User: The target is the Cro protein, with this sequence: MSYGLEWQPQGVRNTLATNNIETVAELARFLGVGSSTVYDAFDRNWAGRATPTLIDAMCQKFGIPMSQIVVEPMTKARPKQIRARRAVTVV
The starting nanobody, numbered sequentially like the target, is: QVQLVESGGGLVQAGGSLRLSCAASGSTSSMFLVGWYRQAPGKQRDFLAVIGSRGGTNYADSVKGRFTISRDNAKNTAYLQMNSLKVEDTAVYYCAARFDKWSSEQYWGQGTQVTVSS

Co-folded model of the target and the binder:
Amino acid sequence: MSYGLEWQPQGVRNTLATNNIETVAELARFLGVGSSTVYDAFDRNWAGRATPTLIDAMCQKFGIPMSQIVVEPMTKARPKQIRARRAVTVV
Amino acid sequence: QVQLVESGGGLVQAGGSLRLSCAASGSTSSMFLVGWYRQAPGKQRDFLAVIGSRGGTNYADSVKGRFTISRDNAKNTAYLQMNSLKVEDTAVYYCAARFDKWSSEQYWGQGTQVTVSS
């Protein structure tokens, strides 16, 4: 077994759908990254390893916590008590 | 100038319900994507829910099943129906909206206080 964070595929697909993003080119454009950065994740339909750079870009640009798009590691912390912290105060 | 105005906050007993509203003014177009966040004193702001221009929604696990986000595009307004409220839901609730698919710029409301008493 290898370690690493994995995408939560339905969470990612829901995020893309709510943002009307359907293609590699659209996602790369929205995130401000090269298409090669997102291609493999898109090609595998988000069934695989989540990379730190892409996690960070998606959380920041979509305004969502990591828990919406990444499977939390298997620990015995209380479920639903673990929340991604991403908000930067504005106003 | 785009402004978001939240309303509907207040004091409610645990187990009760509130409906928050977020109205956008100063924009010639509907909100592209709008969401709700909250911040309790001394805590970071938490994501709650978001609704897209085509009606798709996402919820944080902590509120799924209790909170419902909706929108009325004719009024350029979003709503958060909050049921089965708990003391830990006490916070300032903010709406945030994007008006463009290609910009991540969010416009934020001033916040409305929700206080849940036991």
């Amino acid at each position: 077994m290898s370690y690493g964070l994995e995408w939560q595929p339905q969470g990612v697909r829901n995020t893309l759908a709510t943002n009307n993003i359907e293609t590699v080119a659209e996602l790369a454009r929205f995130l401000g990254v090269g298409s090669s950065t997102v291609y493999d994740a898109f090609d595998r339909n988000w069934a695989g390893r989540a990379t730190p750079t892409l996690i960070d870009a998606m959380c920041q640009k979509f305004g969502i916590p990591m828990s919406q798009i990444v499977v939390e590691p298997m620990t015995k912390a209380r479920p639903k008590q673990i929340r991604a912290r991403r908000a930067v105060t504005v106003v | 100038q785009v402004q978001l105005v939240e309303s509907g906050g207040g004091l409610v007993q645990a187990g009760g319900s509130l409906r928050l509203s977020c109205a956008a003014s100063g924009s010639t177009s509907s909100m592209f994507l709008v969401g709700w966040y909250r911040q309790a004193p001394g805590k970071q702001r938490d994501f709650l829910a978001v609704i897209g221009s085509r009606g798709g929604t996402n919820y944080a696990d902590s509120v799924k099943g209790r909170f419902t986000i909706s929108r009325d595009n004719a009024k350029n307004t979003a709503y958060l129906q909050m049921n089965s409220l708990k003391v830990e839901d006490t916070a300032v609730y903010y709406c945030a909206a994007r008006f463009d698919k290609w910009s991540s710029e969010q416009y934020w409301g001033q916040g409305t206080q929700v206080t849940v008493s036991s």

Expert: All structures and outcomes here are computed predictions, with no experimental check.

User: Take the starting design as the template, meaning the best so far. How would binding shift with the replacement R98S in CDR3?

Expert: It is predicted to weaken greatly. R98 hydrogen-bonds to the target's N19 and lies against its F30. Serine is probably too short to do either job, and the mutant has no reliable modelled placement on the target.

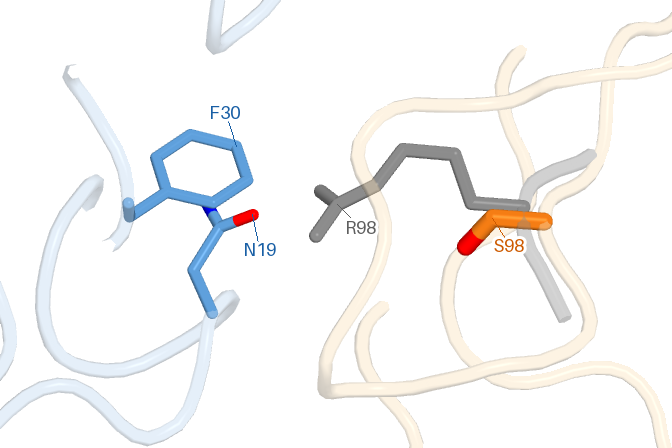
R98S is overlaid on the template's pose near N19 and F30, with the old side chain gray, the new one orange and target residues blue. Only one of the repeated predictions is pictured each time, with dashes for its possible hydrogen bonds; the text follows the consensus of the predictions, so the two can differ.

User: Is N58D, in CDR2, likely to make the binder stickier?

Expert: Yes, it is predicted to be stickier. N58 only grazes the target's N14, T15, T18 and Q68, whereas D58 rests against N14 and hydrogen-bonds to both N14 and Q68. A carboxylate is a good acceptor for amide donors, which may explain the gain. This mutant becomes the template.

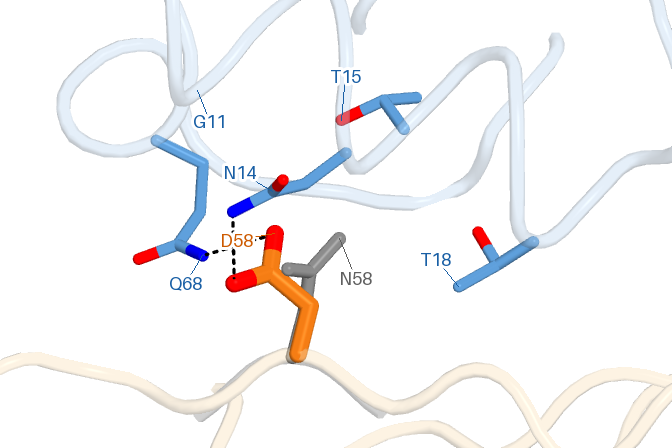
N58D is shown with the target's N14, T15, T18 and Q68.

User: Suppose W102Y were present in CDR3. Would this be a poorer binder?

Expert: Yes, a much poorer one by prediction. W102 lies across the target's E26, R29 and F30, and with tyrosine no dependable complex emerges. That helical surface seems to need the broad indole ring.

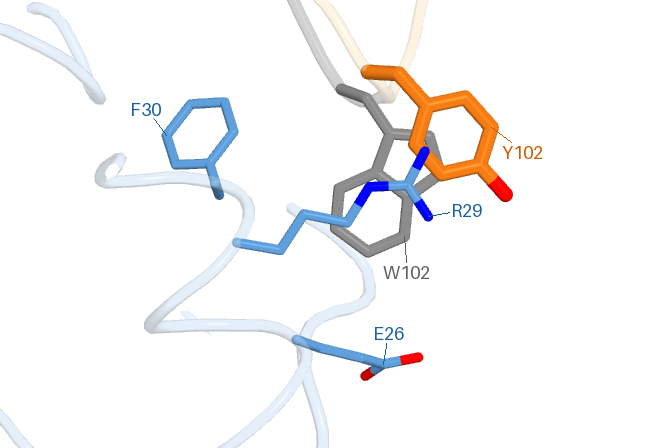
W102Y is overlaid on the template's pose beside the target's E26, R29 and F30.

User: True or false: the CDR3 mutant S103D binds less tightly than the template.

Expert: False; predicted binding is roughly equal. S103 just brushes the target's F30, and D103 finds no lasting partner, so little appears to be lost or gained. The template keeps serine.

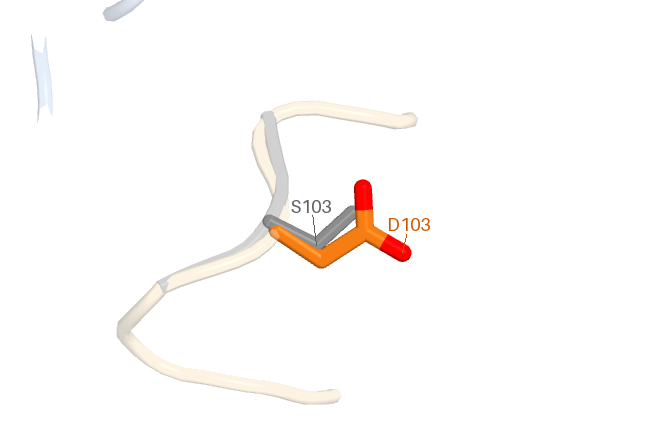
S103D is shown with no target residue near enough to draw.

User: Does pairing L33F in CDR1 with S104T in CDR3 undermine what the template does well?

Expert: Yes, predicted binding falls sharply. L33 touches the target's T18 and N19, while F33 retains only N19. T104 meets the target's F30 and K61 just as serine does. Added bulk at either position could be responsible, but the pair cannot separate them.

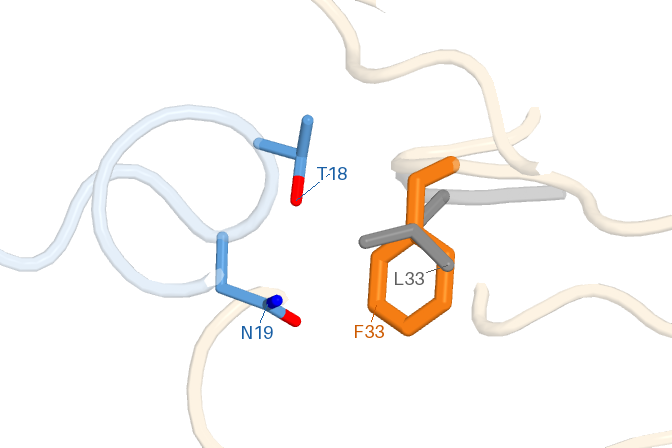
L33F is shown beside the target's T18 and N19.

User: How would binding shift with R54H in CDR2?

Expert: It would probably not shift. R54 leans on the target's N20 and forms a salt bridge with its E22; H54 hydrogen-bonds to N20 instead. The new bond may offset the lost charge pair. The template is unchanged.

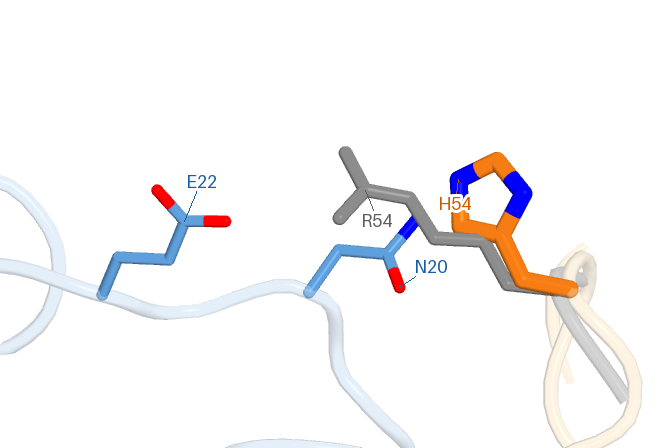
R54H is shown with the target's N20 and E22.

User: Are D58G in CDR2 and Q106E in CDR3 together likely to make it stickier?

Expert: No, far less sticky in the prediction, with no trustworthy bound arrangement. Glycine removes the side chain that bonds to the target's N14 and Q68, and glutamate adds negative charge where Q106 skims the target's G63. Either or both could do the damage.

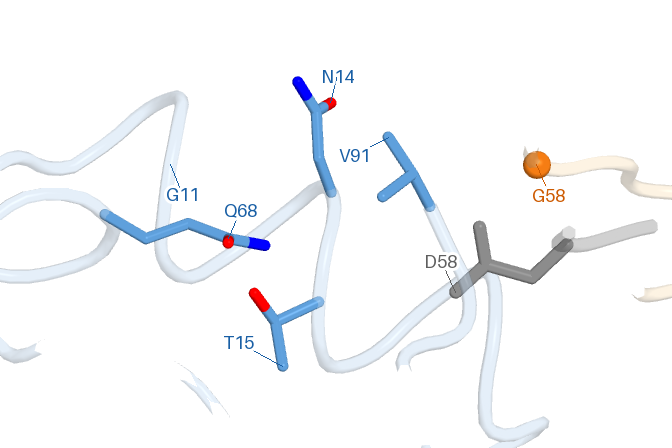
D58G is shown near the target's G11, N14, T15 and Q68.

User: Suppose L33T were present in CDR1. Would this be a poorer binder?

Expert: No, a better one by prediction, and it becomes the template. Leucine presses against the target's T18 and N19, while threonine only grazes them, so the contacts do not explain the gain. A smaller, more polar side chain may simply sit more easily beside these polar residues.

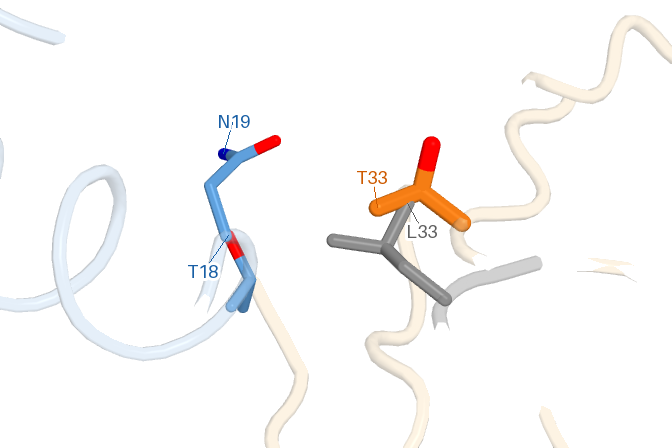
L33T is shown with the target's T18 and N19.

User: True or false: the mutant with F32H in CDR1 and D58E in CDR2 binds less tightly than the template.

Expert: True, it is predicted to bind far less tightly, and its position on the target is uncertain. Histidine offers a smaller, more polar ring where F32 covers the target's N19 and N20. Glutamate keeps the charge of D58 but may overshoot the target's N14 and Q68. Neither can be blamed individually.

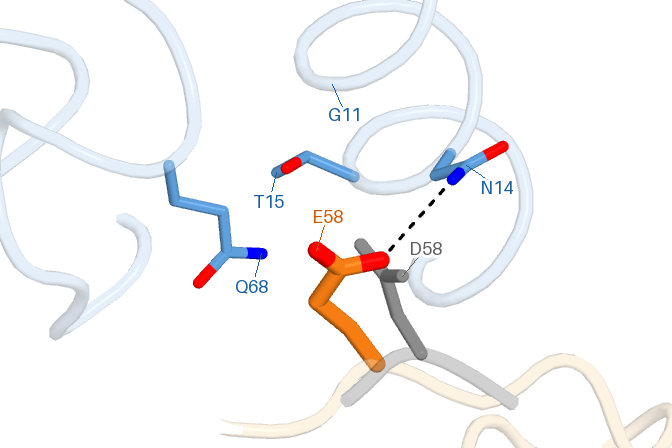
D58E is shown near the target's N14, T15 and Q68.

User: Does combining R54G in CDR2 with S104T in CDR3 undermine the template?

Expert: Yes, predicted binding is weaker. G54 gives up arginine's contacts with the target's N20 and E22 and, unlike histidine, supplies nothing in return. T104 still touches the target's F30 and K61. The missing side chain is a plausible cause, but S104T appears in both this and an earlier weakened mutant, so it remains suspect.

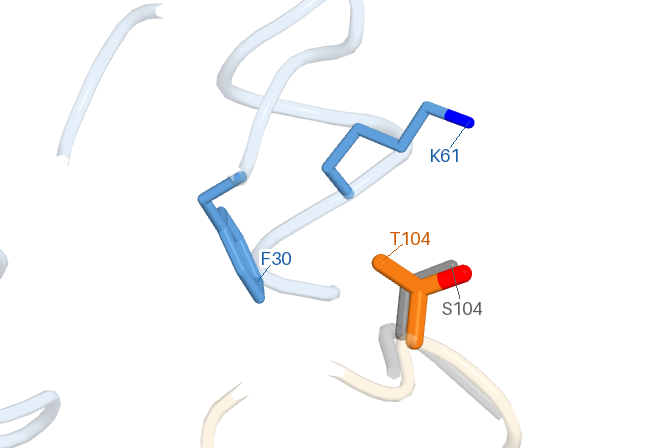
S104T is shown against the target's F30 and K61.

User: How would binding shift with S53G and D58N, both in CDR2?

Expert: It would likely weaken. G53 loses serine's hydrogen bond to the target's N20 and only skims its T18. N58 still touches the target's N14 but lacks aspartate's bonds to N14 and Q68. The binder's V50 gains contact with T18, apparently without compensating. Reversing the helpful N58D probably contributes, though S53G may too.

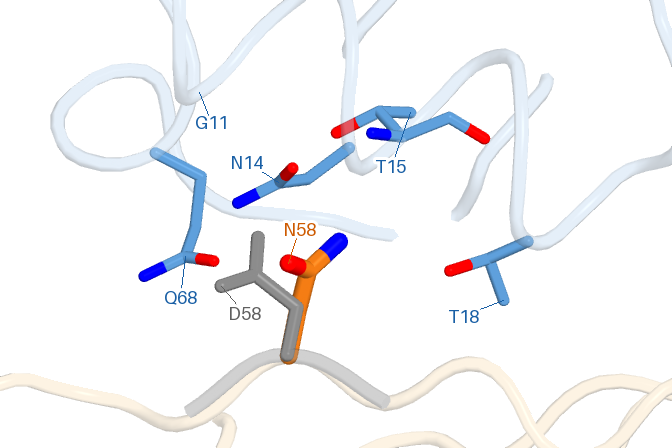
D58N is shown with the target's N14, T15, T18 and Q68.

User: Are K101R and S103G, both in CDR3, likely to make it stickier?

Expert: No, predicted binding is far weaker, with no convincing docked structure. K101 lies against the target's N20, hydrogen-bonds to its backbone and forms a salt bridge with E26, while S103 merely brushes the target's F30. Arginine's broader tip may not fit, or glycine may loosen the loop; their effects are not separated.

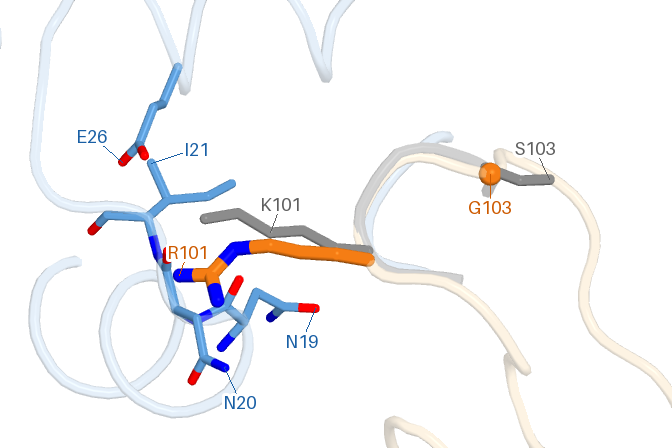
K101R and S103G are overlaid on the template's pose near the target's N19, N20, I21 and E26.

User: Suppose G52E were present in CDR2. Would this be a poorer binder?

Expert: Yes, a far poorer one by prediction. G52 makes only glancing contact with the target's T18, yet the mutant has no reliable placement. Glycine probably allows a close approach that leaves no room for a long, charged side chain.

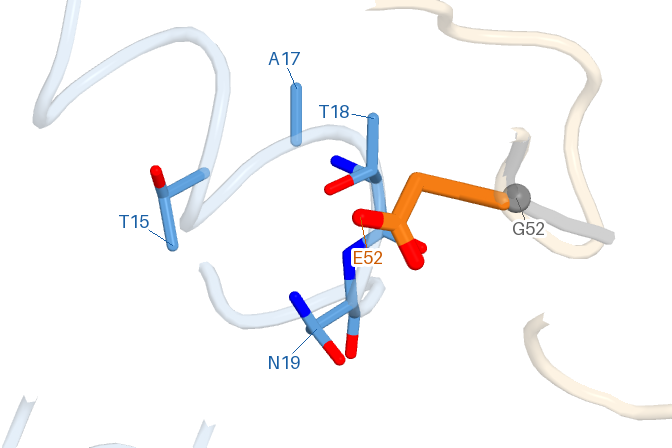
G52E is overlaid on the template's pose near the target's T15, A17, T18 and N19.

User: True or false: the mutant with G56S in CDR2 and Q106R in CDR3 binds less tightly than the template.

Expert: False; it is predicted to bind more tightly. G56 only skims the target's T18, whereas S56 hydrogen-bonds to the backbone of its A17. Q106 hardly reaches the target's G63, whereas R106 lies against F62 and bonds to the backbone of K61 and F62. The binder's V50 also settles against the target's T18. Both new side chains can donate to backbone carbonyls near helix ends, a plausible benefit, though their shares are unknown. Both enter the template.

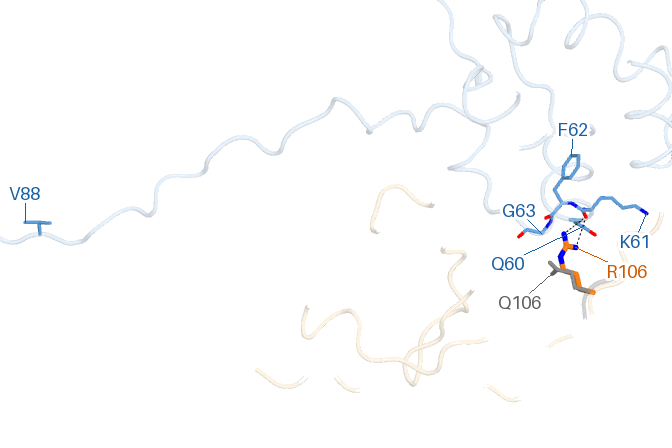
Q106R is shown with the target's Q60, K61, F62 and G63.

User: Does S53K in CDR2 undermine the template?

Expert: No, it keeps pace in predicted binding, but is not carried forward. Serine's hydrogen bond to the target's N20 disappears and lysine only grazes its T18, while the binder's T33 gains contact with the target's N19. The serine bond therefore seems dispensable here.

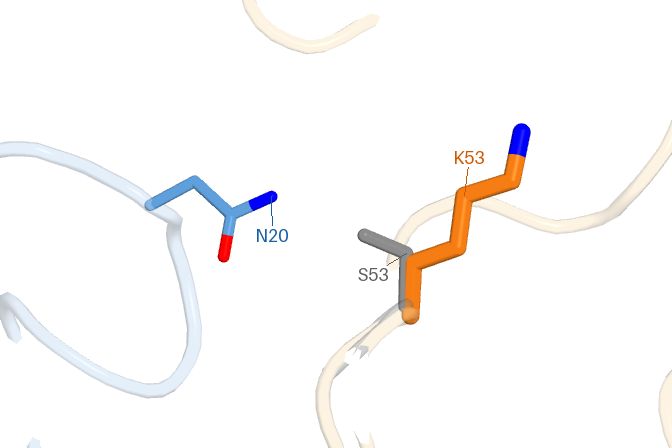
S53K is shown near the target's N20.

User: How would binding shift with V50I in CDR2?

Expert: It would probably not shift. Both side chains rest against the target's T18. The binder's T33 gains contact with the target's N19, while R106 no longer lies against the target's F62. The extra carbon seems to bring no net benefit, so valine stays.

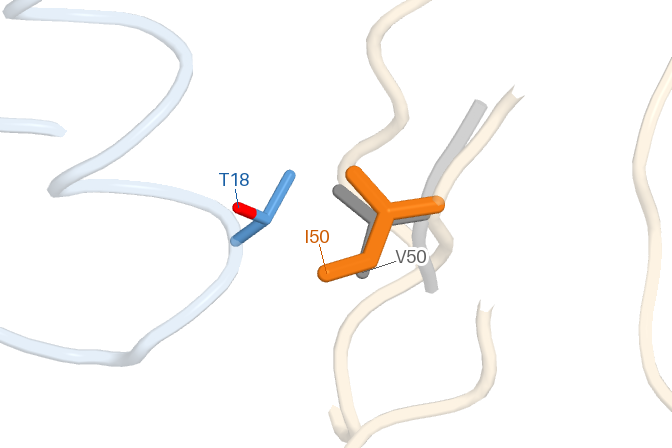
V50I is shown against the target's T18.

User: Is Y59H in CDR2 likely to make it stickier?

Expert: No, likely unchanged. Both Y59 and H59 hydrogen-bond to the target's Q68 through their own backbone, which probably explains why the ring matters little. The template keeps tyrosine.

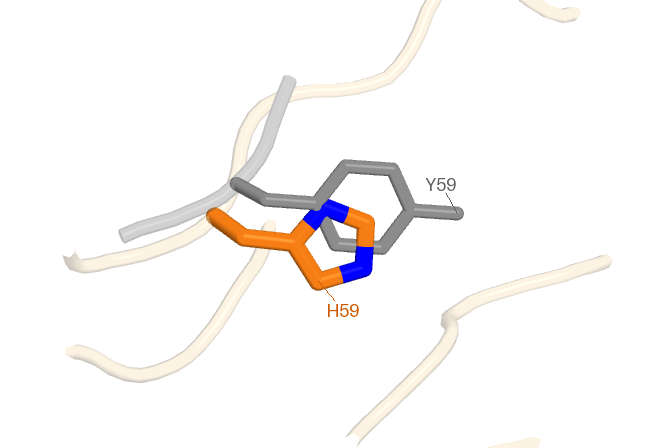
Y59H is shown with no target residue near enough to draw.

User: Which design is best overall?

Expert: The one carrying L33T, G56S, N58D and Q106R. It has a confidently modelled interface and is predicted to bind far better than the start. Its sequence is: QVQLVESGGGLVQAGGSLRLSCAASGSTSSMFTVGWYRQAPGKQRDFLAVIGSRGSTDYADSVKGRFTISRDNAKNTAYLQMNSLKVEDTAVYYCAARFDKWSSERYWGQGTQVTVSS

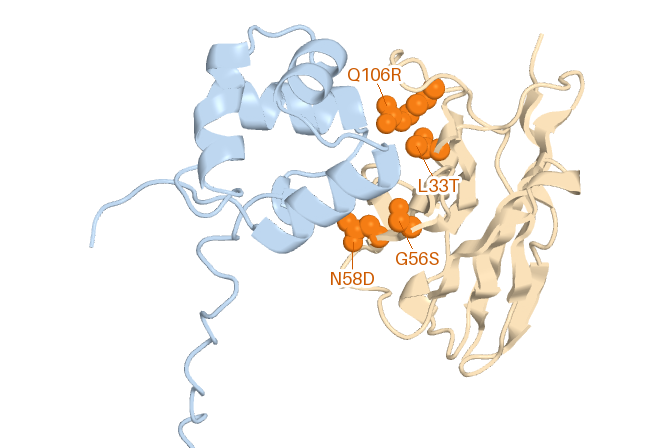
The final complex shows the target in pale blue and the binder in pale orange, with side chains that differ from the start as orange spheres.

User: What does this target want from a binder?

Expert: The predictions favor a CDR3 that grips the target's N19, N20, E26, R29 and F30, with a long hydrogen-bond donor in R98, a broad ring in W102 and, less certainly, lysine at binder position 101. They also favor aspartate at 58 facing the target's N14 and Q68, and the donors S56 and R106, supported only as a pair, for the target's backbone at A17, K61 and F62.

Near the target's T18 and N19, compact residues fare best: glycine at 52 and threonine at 33. The binder's F32 covers N19 and N20, while framework Y37 bonds to the target's G63 backbone and F47 meets its I64, P65 and Q68, though none of these is tested alone. Binder positions 50, 53, 54, 59 and 103 tolerate some change.

The predictions argue against shrinking R98 or W102 and against crowding position 52. On evidence from paired replacements only, they also discourage enlarging 33 or 104, stripping the side chain from 54, and giving up D58, even for glutamate.